Biochemist: This site on an oxidoreductase from the Terrabacteria group sets leucines and alanines among glutamates. How does a binder cover the greasy surface while accommodating the charges beside it?

The target sequence is: MNAQPLPEPQDRPARLTVGVVGAGRVGPALAASLRLAGHRPVAASGVSDASVRRAAALLPEVPIVPPSEVLARAELVLLTVPDDALPELIAGLTETGAVRPGQLLVHTSGRYGVSVLEPALRAGALPLALHPVMTFTGTSVDVQRLAGCSFGVTAPEELRLAAEALVIEMGGEPEWIAEESRPLYHAALAIGANHLTTLVAQSLELLRASGVEAPDRMLGPSSAPRWTTRCAAATPR

The starting minibinder, of 80 residues, is: SNKKLLAFQLGALYQKYKGKDMNAKTLDAIFKELKNIAKVHFPDAESKKVFRAQADAAVDKTGDPLAKKMYEKNLSDYYQ

Folding the sequences together gives this model.
């Protein structure tokens, strides 16, 4: 009786179970944001005490399990590991048969498009790259800051609507980044970060030259960088 | 087989266009997106027949000749 009918409009009729592989500063915040949109976090993985505490704070009652168990439980999996770890993680999950056909696999790297997930795609997974352009603190403040946050989005064309909908549900603003434009996108992020760091260093130098003993305390916390419309316009469309 | 993802995508499609005027441009965009969703979930000849039967019935129920025209325009190559 449940073939593939066109659904009737309802409150939020299709909510997904969500898993987090890599409970660093990014994954738990994104999963918490998806929970506010009505999705259901069901599992997270992490190895450090800090990652366990972070997951417990942002995703209460969500069990900490190994990565393969996260994939076994979730329809949508956030792969929020460091960039260096992502290719090896995907290869390992694919080789052990943890990847399920029809499963959404979402990474958040600014460095990669979806081609890094090719082994999982061949196993039938549905790959997305959703990069939030912000600095994460690892606290509930991150969930609030996702509202209005730009996301660099790369996806197969058939999944573009799903990718954009997930970003919109987290309160973000999707900016399309073509797969072939990911190297330029990554370079632009590095240029922006370098300019911000240089600006901070120059300000400290000026304060020290003026005789201020502890200039670091006089510079308030810096805002997280935001990826602008200019960076999106530099990407072919 | 991934019925929740299909329902999520169809729900996202509905939310994107609800309240918009159902003119030719809007209907063209809707059915192009519907084709993209169908390609994910109904990729082989047998599953396309199942999808087509349901989609044909839903479009016919609208009683809207423009919707039927834009539906046929956009999905005919996918059904080939």
């Amino acid at each position: 009786m449940n073939a593939q009918p066109l659904p009737e409009p309802q409150d939020r009729p299709a909510r997904l179970t969500v898993g987090v592989v890599g409970a660093g500063r990014v994954g738990p915040a994104l999963a918490a944001s998806l929970r506010l949109a009505g999705h259901r976090p069901v599992a997270a993985s992490g190895v450090s005490d800090a990652s366990v505490r972070r997951a417990a704070a942002l995703l209460p009652e969500v069990p900490i399990v190994p990565p393969s168990e996260v994939l076994a439980r979730a329809e949508l999996v956030l792969l929020t590991v460091p960039d260096d770890a992502l290719p090896e993680l995907i290869a390992g999950l694919t080789e052990t048969g943890a990847v399920r056909p029809g499963q959404l696999l979402v990474h958040t790297s600014g460095r990669y498009g979806v081609s890094v997930l090719e082994p999982a795609l061949r196993a039938g997974a549905l790959p997305l790259a959703l990069h939030p352009v912000m600095t994460f603190t690892g606290t509930s403040v991150d969930v609030q800051r996702l509202a209005g946050c730009s996301f660099g989005v790369t996806a197969p064309e058939e999944l573009r609507l799903a990718a954009e909908a997930l970003v919109i549900e987290m309160g973000g603003e999707p900016e399309w980044i073509a797969e072939e434009s990911r190297p330029l996108y990554h370079a632009a992020l590095a240029i922006g970060a370098n300019h911000l760091t240089t600006l901070v260093a120059q300000s400290l130098e000026l304060l020290r030259a003026s005789g201020v003993e502890a200039p670091d305390r006089m510079l308030g916390p810096s805002s997280a960088p935001r990826w602008t419309t200019r960076c999106a316009a530099a990407t072919p469309r | 087989s991934n019925k929740k993802l299909l329902a999520f995508q169809l729900g996202a499609l509905y939310q994107k266009y609800k309240g918009k005027d159902m003119n030719a441009k809007t209907l063209d965009a809707i059915f192009k997106e519907l084709k993209n969703i169908a390609k994910v979930h109904f990729p082989d000849a047998e599953s396309k027949k199942v999808f087509r039967a349901q989609a044909d019935a839903a479009v016919d129920k609208t009683g809207d000749p423009l919707a039927k025209k834009m539906y046929e325009k956009n999905l005919s190559d996918y059904y080939q």

Structural biologist: It lays its first helix across the nonpolar patch, with its second alongside. All structures and binding effects here are model predictions, not experimental findings.

Biochemist: What does Leu34Tyr do, in the binder's second helix?

Structural biologist: Leu34 has no lasting contact with the target. The mutant comes out behind in the prediction. It has no reliable placement, so the reason is uncertain, but the ring may fit poorly within the binder.

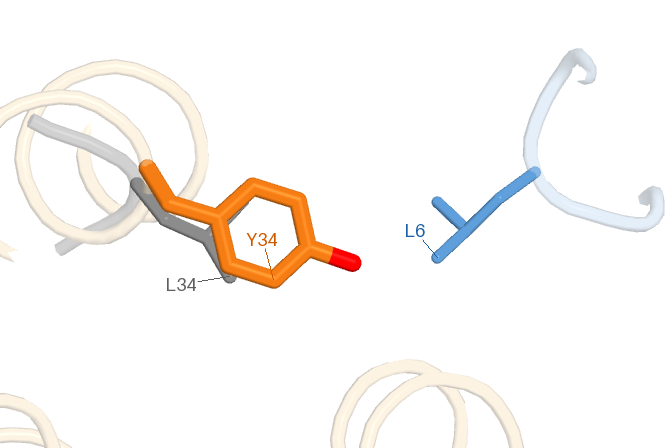
Leu34Tyr, with the old side chain in gray, the new one in orange and target Leu6 in blue. The close-ups each come from a single predicted structure, whose polar contacts are dashed; the text counts only contacts that most of the models share.

Biochemist: And Phe8Asn, in the first helix?

Structural biologist: Phe8 rests against target Leu16, His39, Ala162, Ala165 and Leu166. This mutant is far less likely to bind, by the model, and finds no convincing position. A small polar amide presumably cannot replace a ring covering so much nonpolar surface.

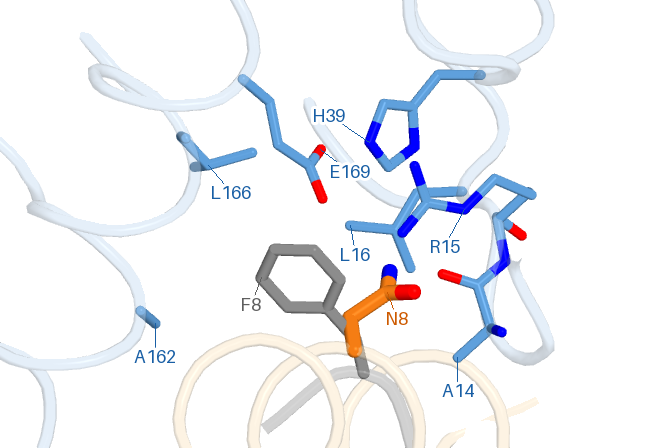
Phe8Asn laid onto the earlier pose, with target residues including Leu16, His39, Ala162 and Leu166.

Biochemist: What about Gln9Lys, next door?

Structural biologist: Gln9 only grazes target Glu158, Leu159, Leu161 and Ala162. The prediction puts the mutant far behind, with no dependable bound arrangement. Despite the nearby glutamate, this spot may be too nonpolar for a charge.

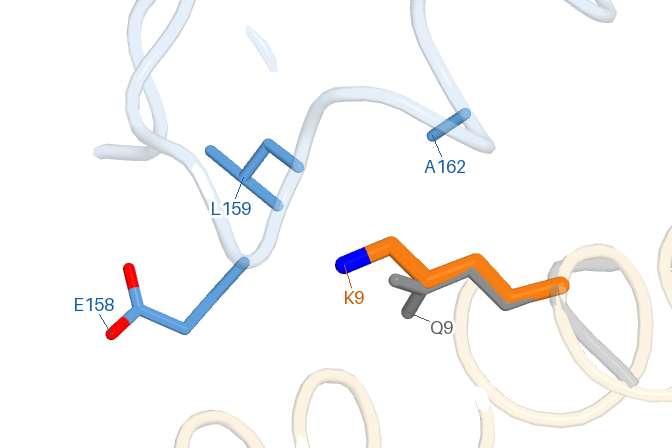
Gln9Lys laid onto the earlier pose, with target Glu158, Leu159 and Ala162.

Biochemist: How does Leu13Met fare?

Structural biologist: Leu13, a turn further along, lies against target Leu161. The mutant is less likely to bind, by the model, and its placement is uncertain. Branched leucine may meet that surface more snugly than flexible methionine.

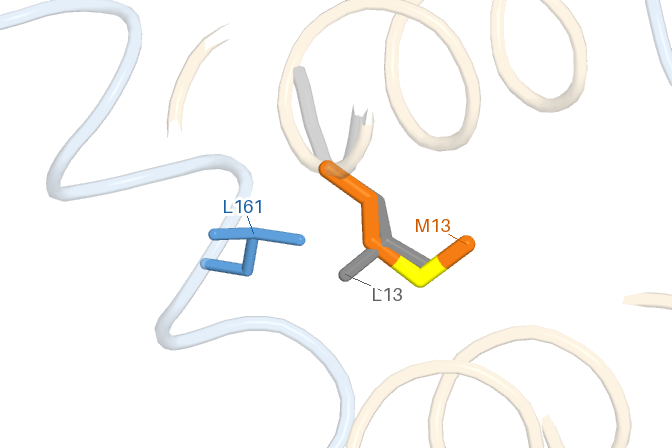
Leu13Met laid onto the earlier pose, with target Leu161.

Biochemist: And Phe42Ser, in the loop after the second helix?

Structural biologist: Phe42 just brushes target Gln4. The mutant comes out far behind in the prediction and cannot be placed with confidence. So faint a contact hardly explains that; perhaps the ring supports the binder's own fold.

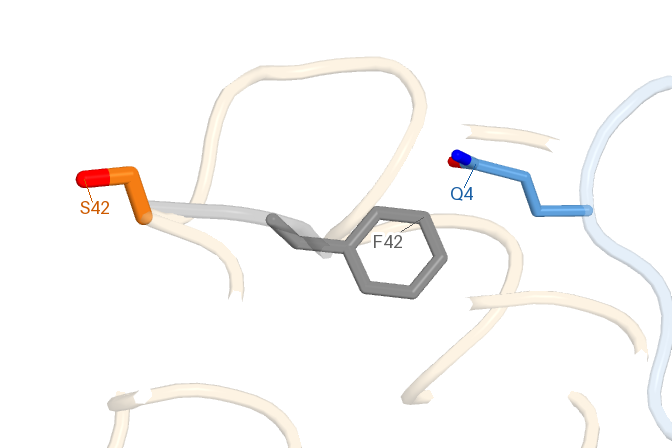
Phe42Ser laid onto the earlier pose, with target Gln4.

Biochemist: What happens with Ile30Met?

Structural biologist: Ile30, in the second helix, has no regular partner on the target. The mutant is more likely to bind, by the model, and becomes the working design. Methionine has no such partner either, so the benefit may lie in the binder's internal packing.

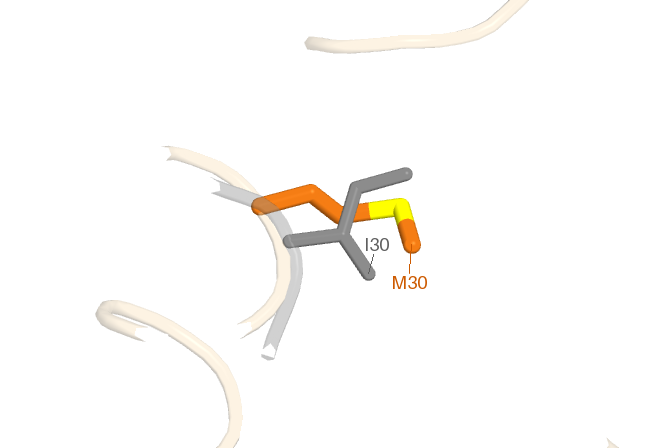
Ile30Met, with no target residue close enough to draw.

Biochemist: With Met30 in the binder, what does Leu34Tyr do?

Structural biologist: Leu34 still lacks a stable target contact. The mutant falls far behind the working design in the prediction. Tyrosine skims target Leu6, while binder Leu6 and Phe42 both lose contact with target Gln4. Its bulk may displace its neighbours, which would fit both backgrounds.

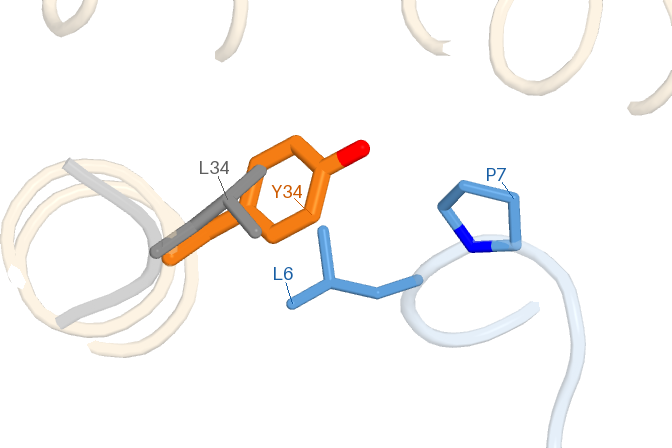
Leu34Tyr, with target Leu6 and Pro7.

Biochemist: How about Phe42Trp?

Structural biologist: In the working design, Phe42 sits against target Gln4 and Leu6. By the model, the mutant is less likely to bind. Tryptophan holds neither contact, and binder Leu6 also leaves target Gln4. With both smaller and larger replacements behind, this loop seems suited to phenylalanine's size.

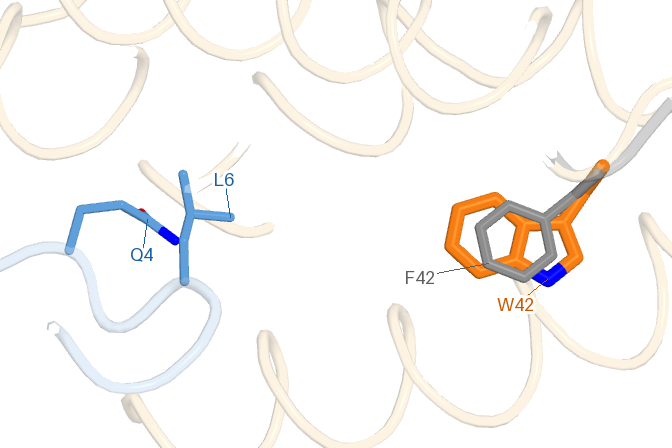
Phe42Trp, with target Gln4 and Leu6.

Biochemist: And Leu27Tyr, in the second helix?

Structural biologist: Leu27 makes no sustained contact with the target. This mutant comes out ahead in the prediction, and Tyr27 joins Met30 in the working design. The tyrosine makes none either, but binder Gln9 now settles against target Ala162, suggesting an indirect adjustment of the helices.

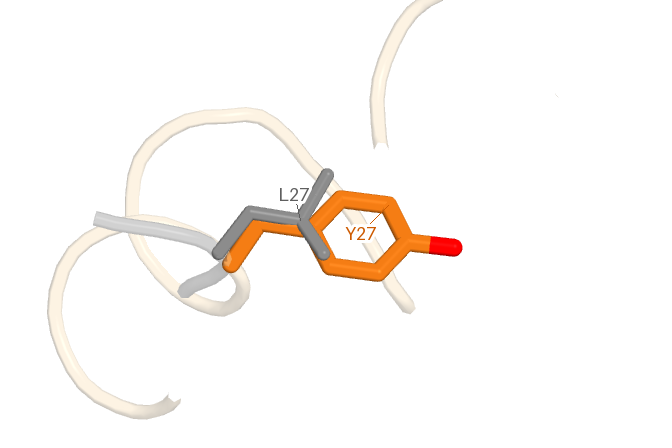
Leu27Tyr, with no target residue near enough to show.

Biochemist: What does Val40Leu change?

Structural biologist: Val40, in the same helix, touches target Leu126 and Glu158. The mutant is more likely to bind, by the model, so this mutation is kept too. Leucine touches target Glu158 and Leu159, and binder Gln9 gains a hydrogen bond to the backbone of that glutamate, although binder Lys39 loses contact with it. The longer side chain may seat the binder better against this target loop.

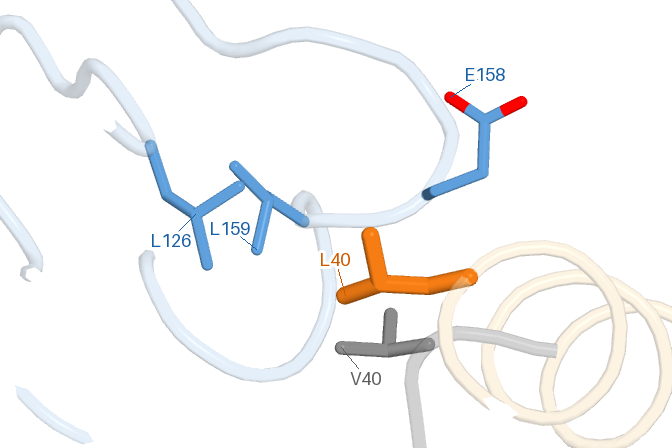
Val40Leu, with target Leu126, Glu158 and Leu159.

Biochemist: And Lys4Val, in the first helix?

Structural biologist: Lys4 hydrogen-bonds to the backbone of target Arg15, lies against target Leu16 and Glu75, and forms a salt bridge with that glutamate. The mutant comes out about level in the prediction, so lysine stays. Valine keeps only the packing against Glu75. Those polar bonds may barely repay the cost of shedding water.

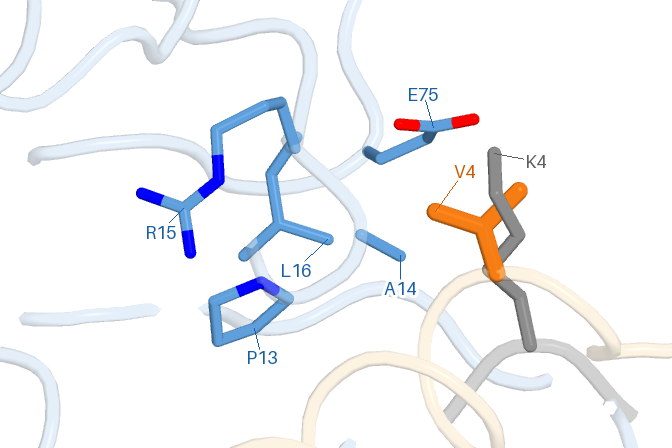
Lys4Val, with target residues including Arg15, Leu16 and Glu75.

Biochemist: What about Met30Ser?

Structural biologist: Met30 has no consistent target contact. The prediction places the mutant behind the working design. Serine has none either, so contacts offer no explanation. Methionine's advantage over both isoleucine and serine suggests that a long, flexible, nonpolar chain suits the fold here.

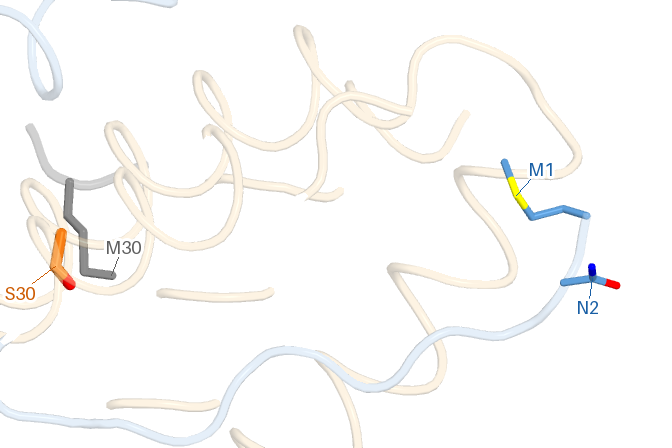
Met30Ser, with target Met1 and Asn2.

Biochemist: And Thr62Ser, in the third helix?

Structural biologist: Thr62 does not steadily engage the target. The mutant is about as likely to bind, by the model, and is not carried forward. Serine gains no contact, and the missing methyl group seems to matter little.

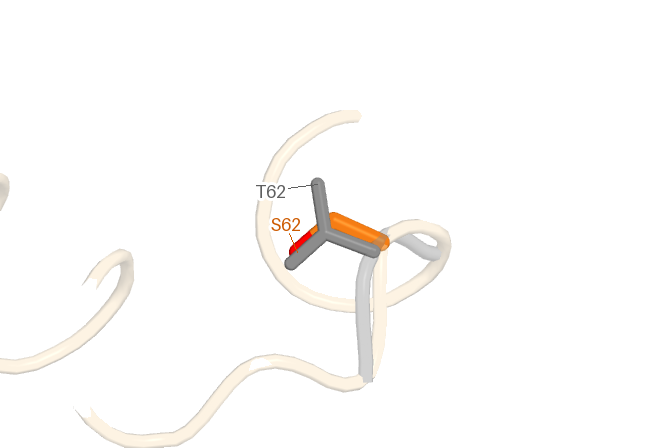
Thr62Ser, with the old binder laid onto the new pose and no target residue close enough to draw.

Biochemist: How does Tyr14Thr fare?

Structural biologist: Tyr14, in the first helix, touches target Pro9 in the starting design but has no fixed partner in the working design. The prediction is essentially unchanged, and tyrosine stays. Threonine also lacks a partner, while binder Leu10 picks up target Leu6 without evident benefit.

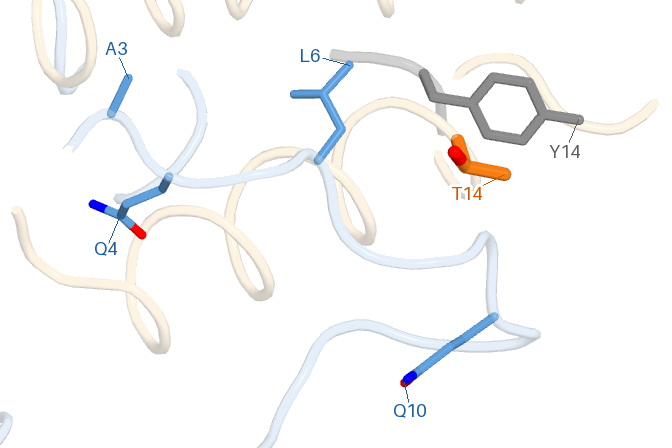
Tyr14Thr, with target Ala3, Gln4, Leu6 and Gln10.

Biochemist: And Gln15Val, beside it?

Structural biologist: Gln15 has no persistent target contact. The mutant comes out roughly even in the prediction and is not kept. Valine reaches target Pro13, but this small nonpolar contact apparently adds little.

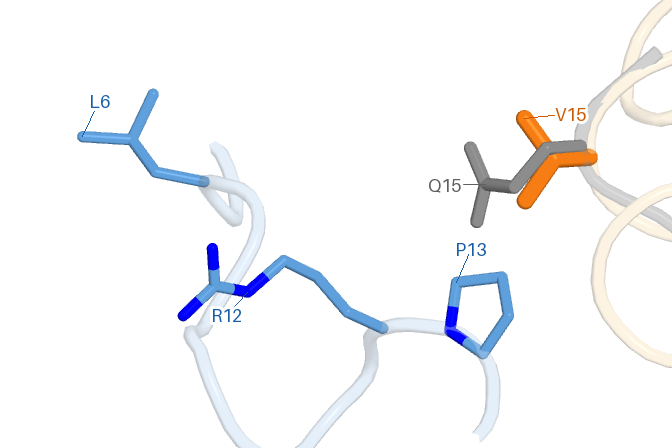
Gln15Val, with target Leu6, Arg12 and Pro13.

Biochemist: What does Ala58Lys do?

Structural biologist: Ala58, in the third helix, makes no regular contact with the target. By the model, the mutant is far less likely to bind. Lysine gains no lasting contact, and binder Gln9 loses its packing against target Ala162. Binder Glu33 also parts from target Glu164, but any relief from that repulsion is evidently outweighed. A long, charged side chain may disturb how the helices fit together.

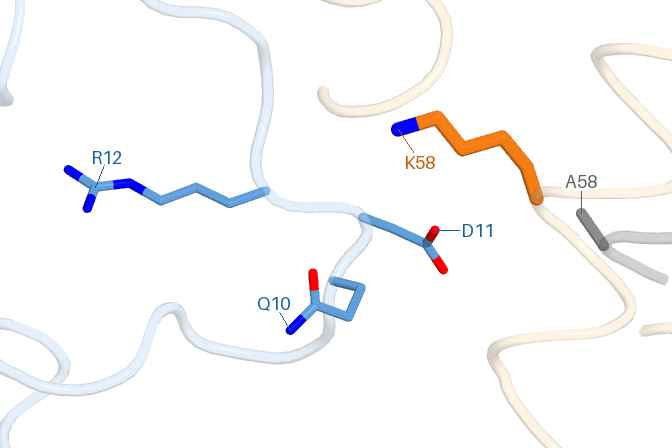
Ala58Lys, with the old binder laid onto the new pose and target Gln10, Asp11 and Arg12 drawn.

Biochemist: Which design is best overall?

Structural biologist: The one carrying Leu27Tyr, Ile30Met and Val40Leu, which comes out far ahead of the start in the prediction and has a confidently modelled interface.

Its sequence is: SNKKLLAFQLGALYQKYKGKDMNAKTYDAMFKELKNIAKLHFPDAESKKVFRAQADAAVDKTGDPLAKKMYEKNLSDYYQ

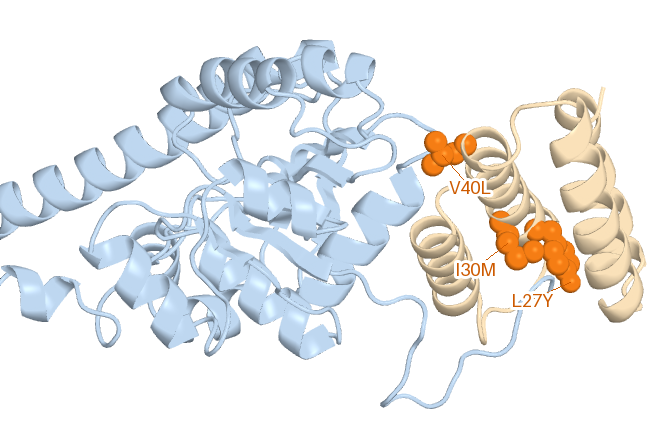
The whole final complex, with the target in pale blue, the binder in pale orange and the side chains that differ from the start as orange spheres.

Biochemist: So what does this target want from a binder?

Structural biologist: The predictions favor a nonpolar centre, with binder Phe8 over target His39, Ala162, Ala165 and Leu166, and binder Ala12 and Leu13 against target Leu161. They favor leucine at binder position 40, against target Glu158 and Leu159, and neutral glutamine at position 9, bonded to that glutamate's backbone.

Around this centre, binder Lys4 and Lys16 form modelled salt bridges with target Glu75 and Glu164 respectively, though the first appears dispensable and no mutant tests the second.

Elsewhere in the binder, the predictions favor Tyr27, Met30, Leu34, Phe42 and a small Ala58, probably because they support the binding face. They disfavor a small polar residue at 8, 30 or 42, lysine at 9 or 58, methionine at 13, and added aromatic bulk at 34 or 42.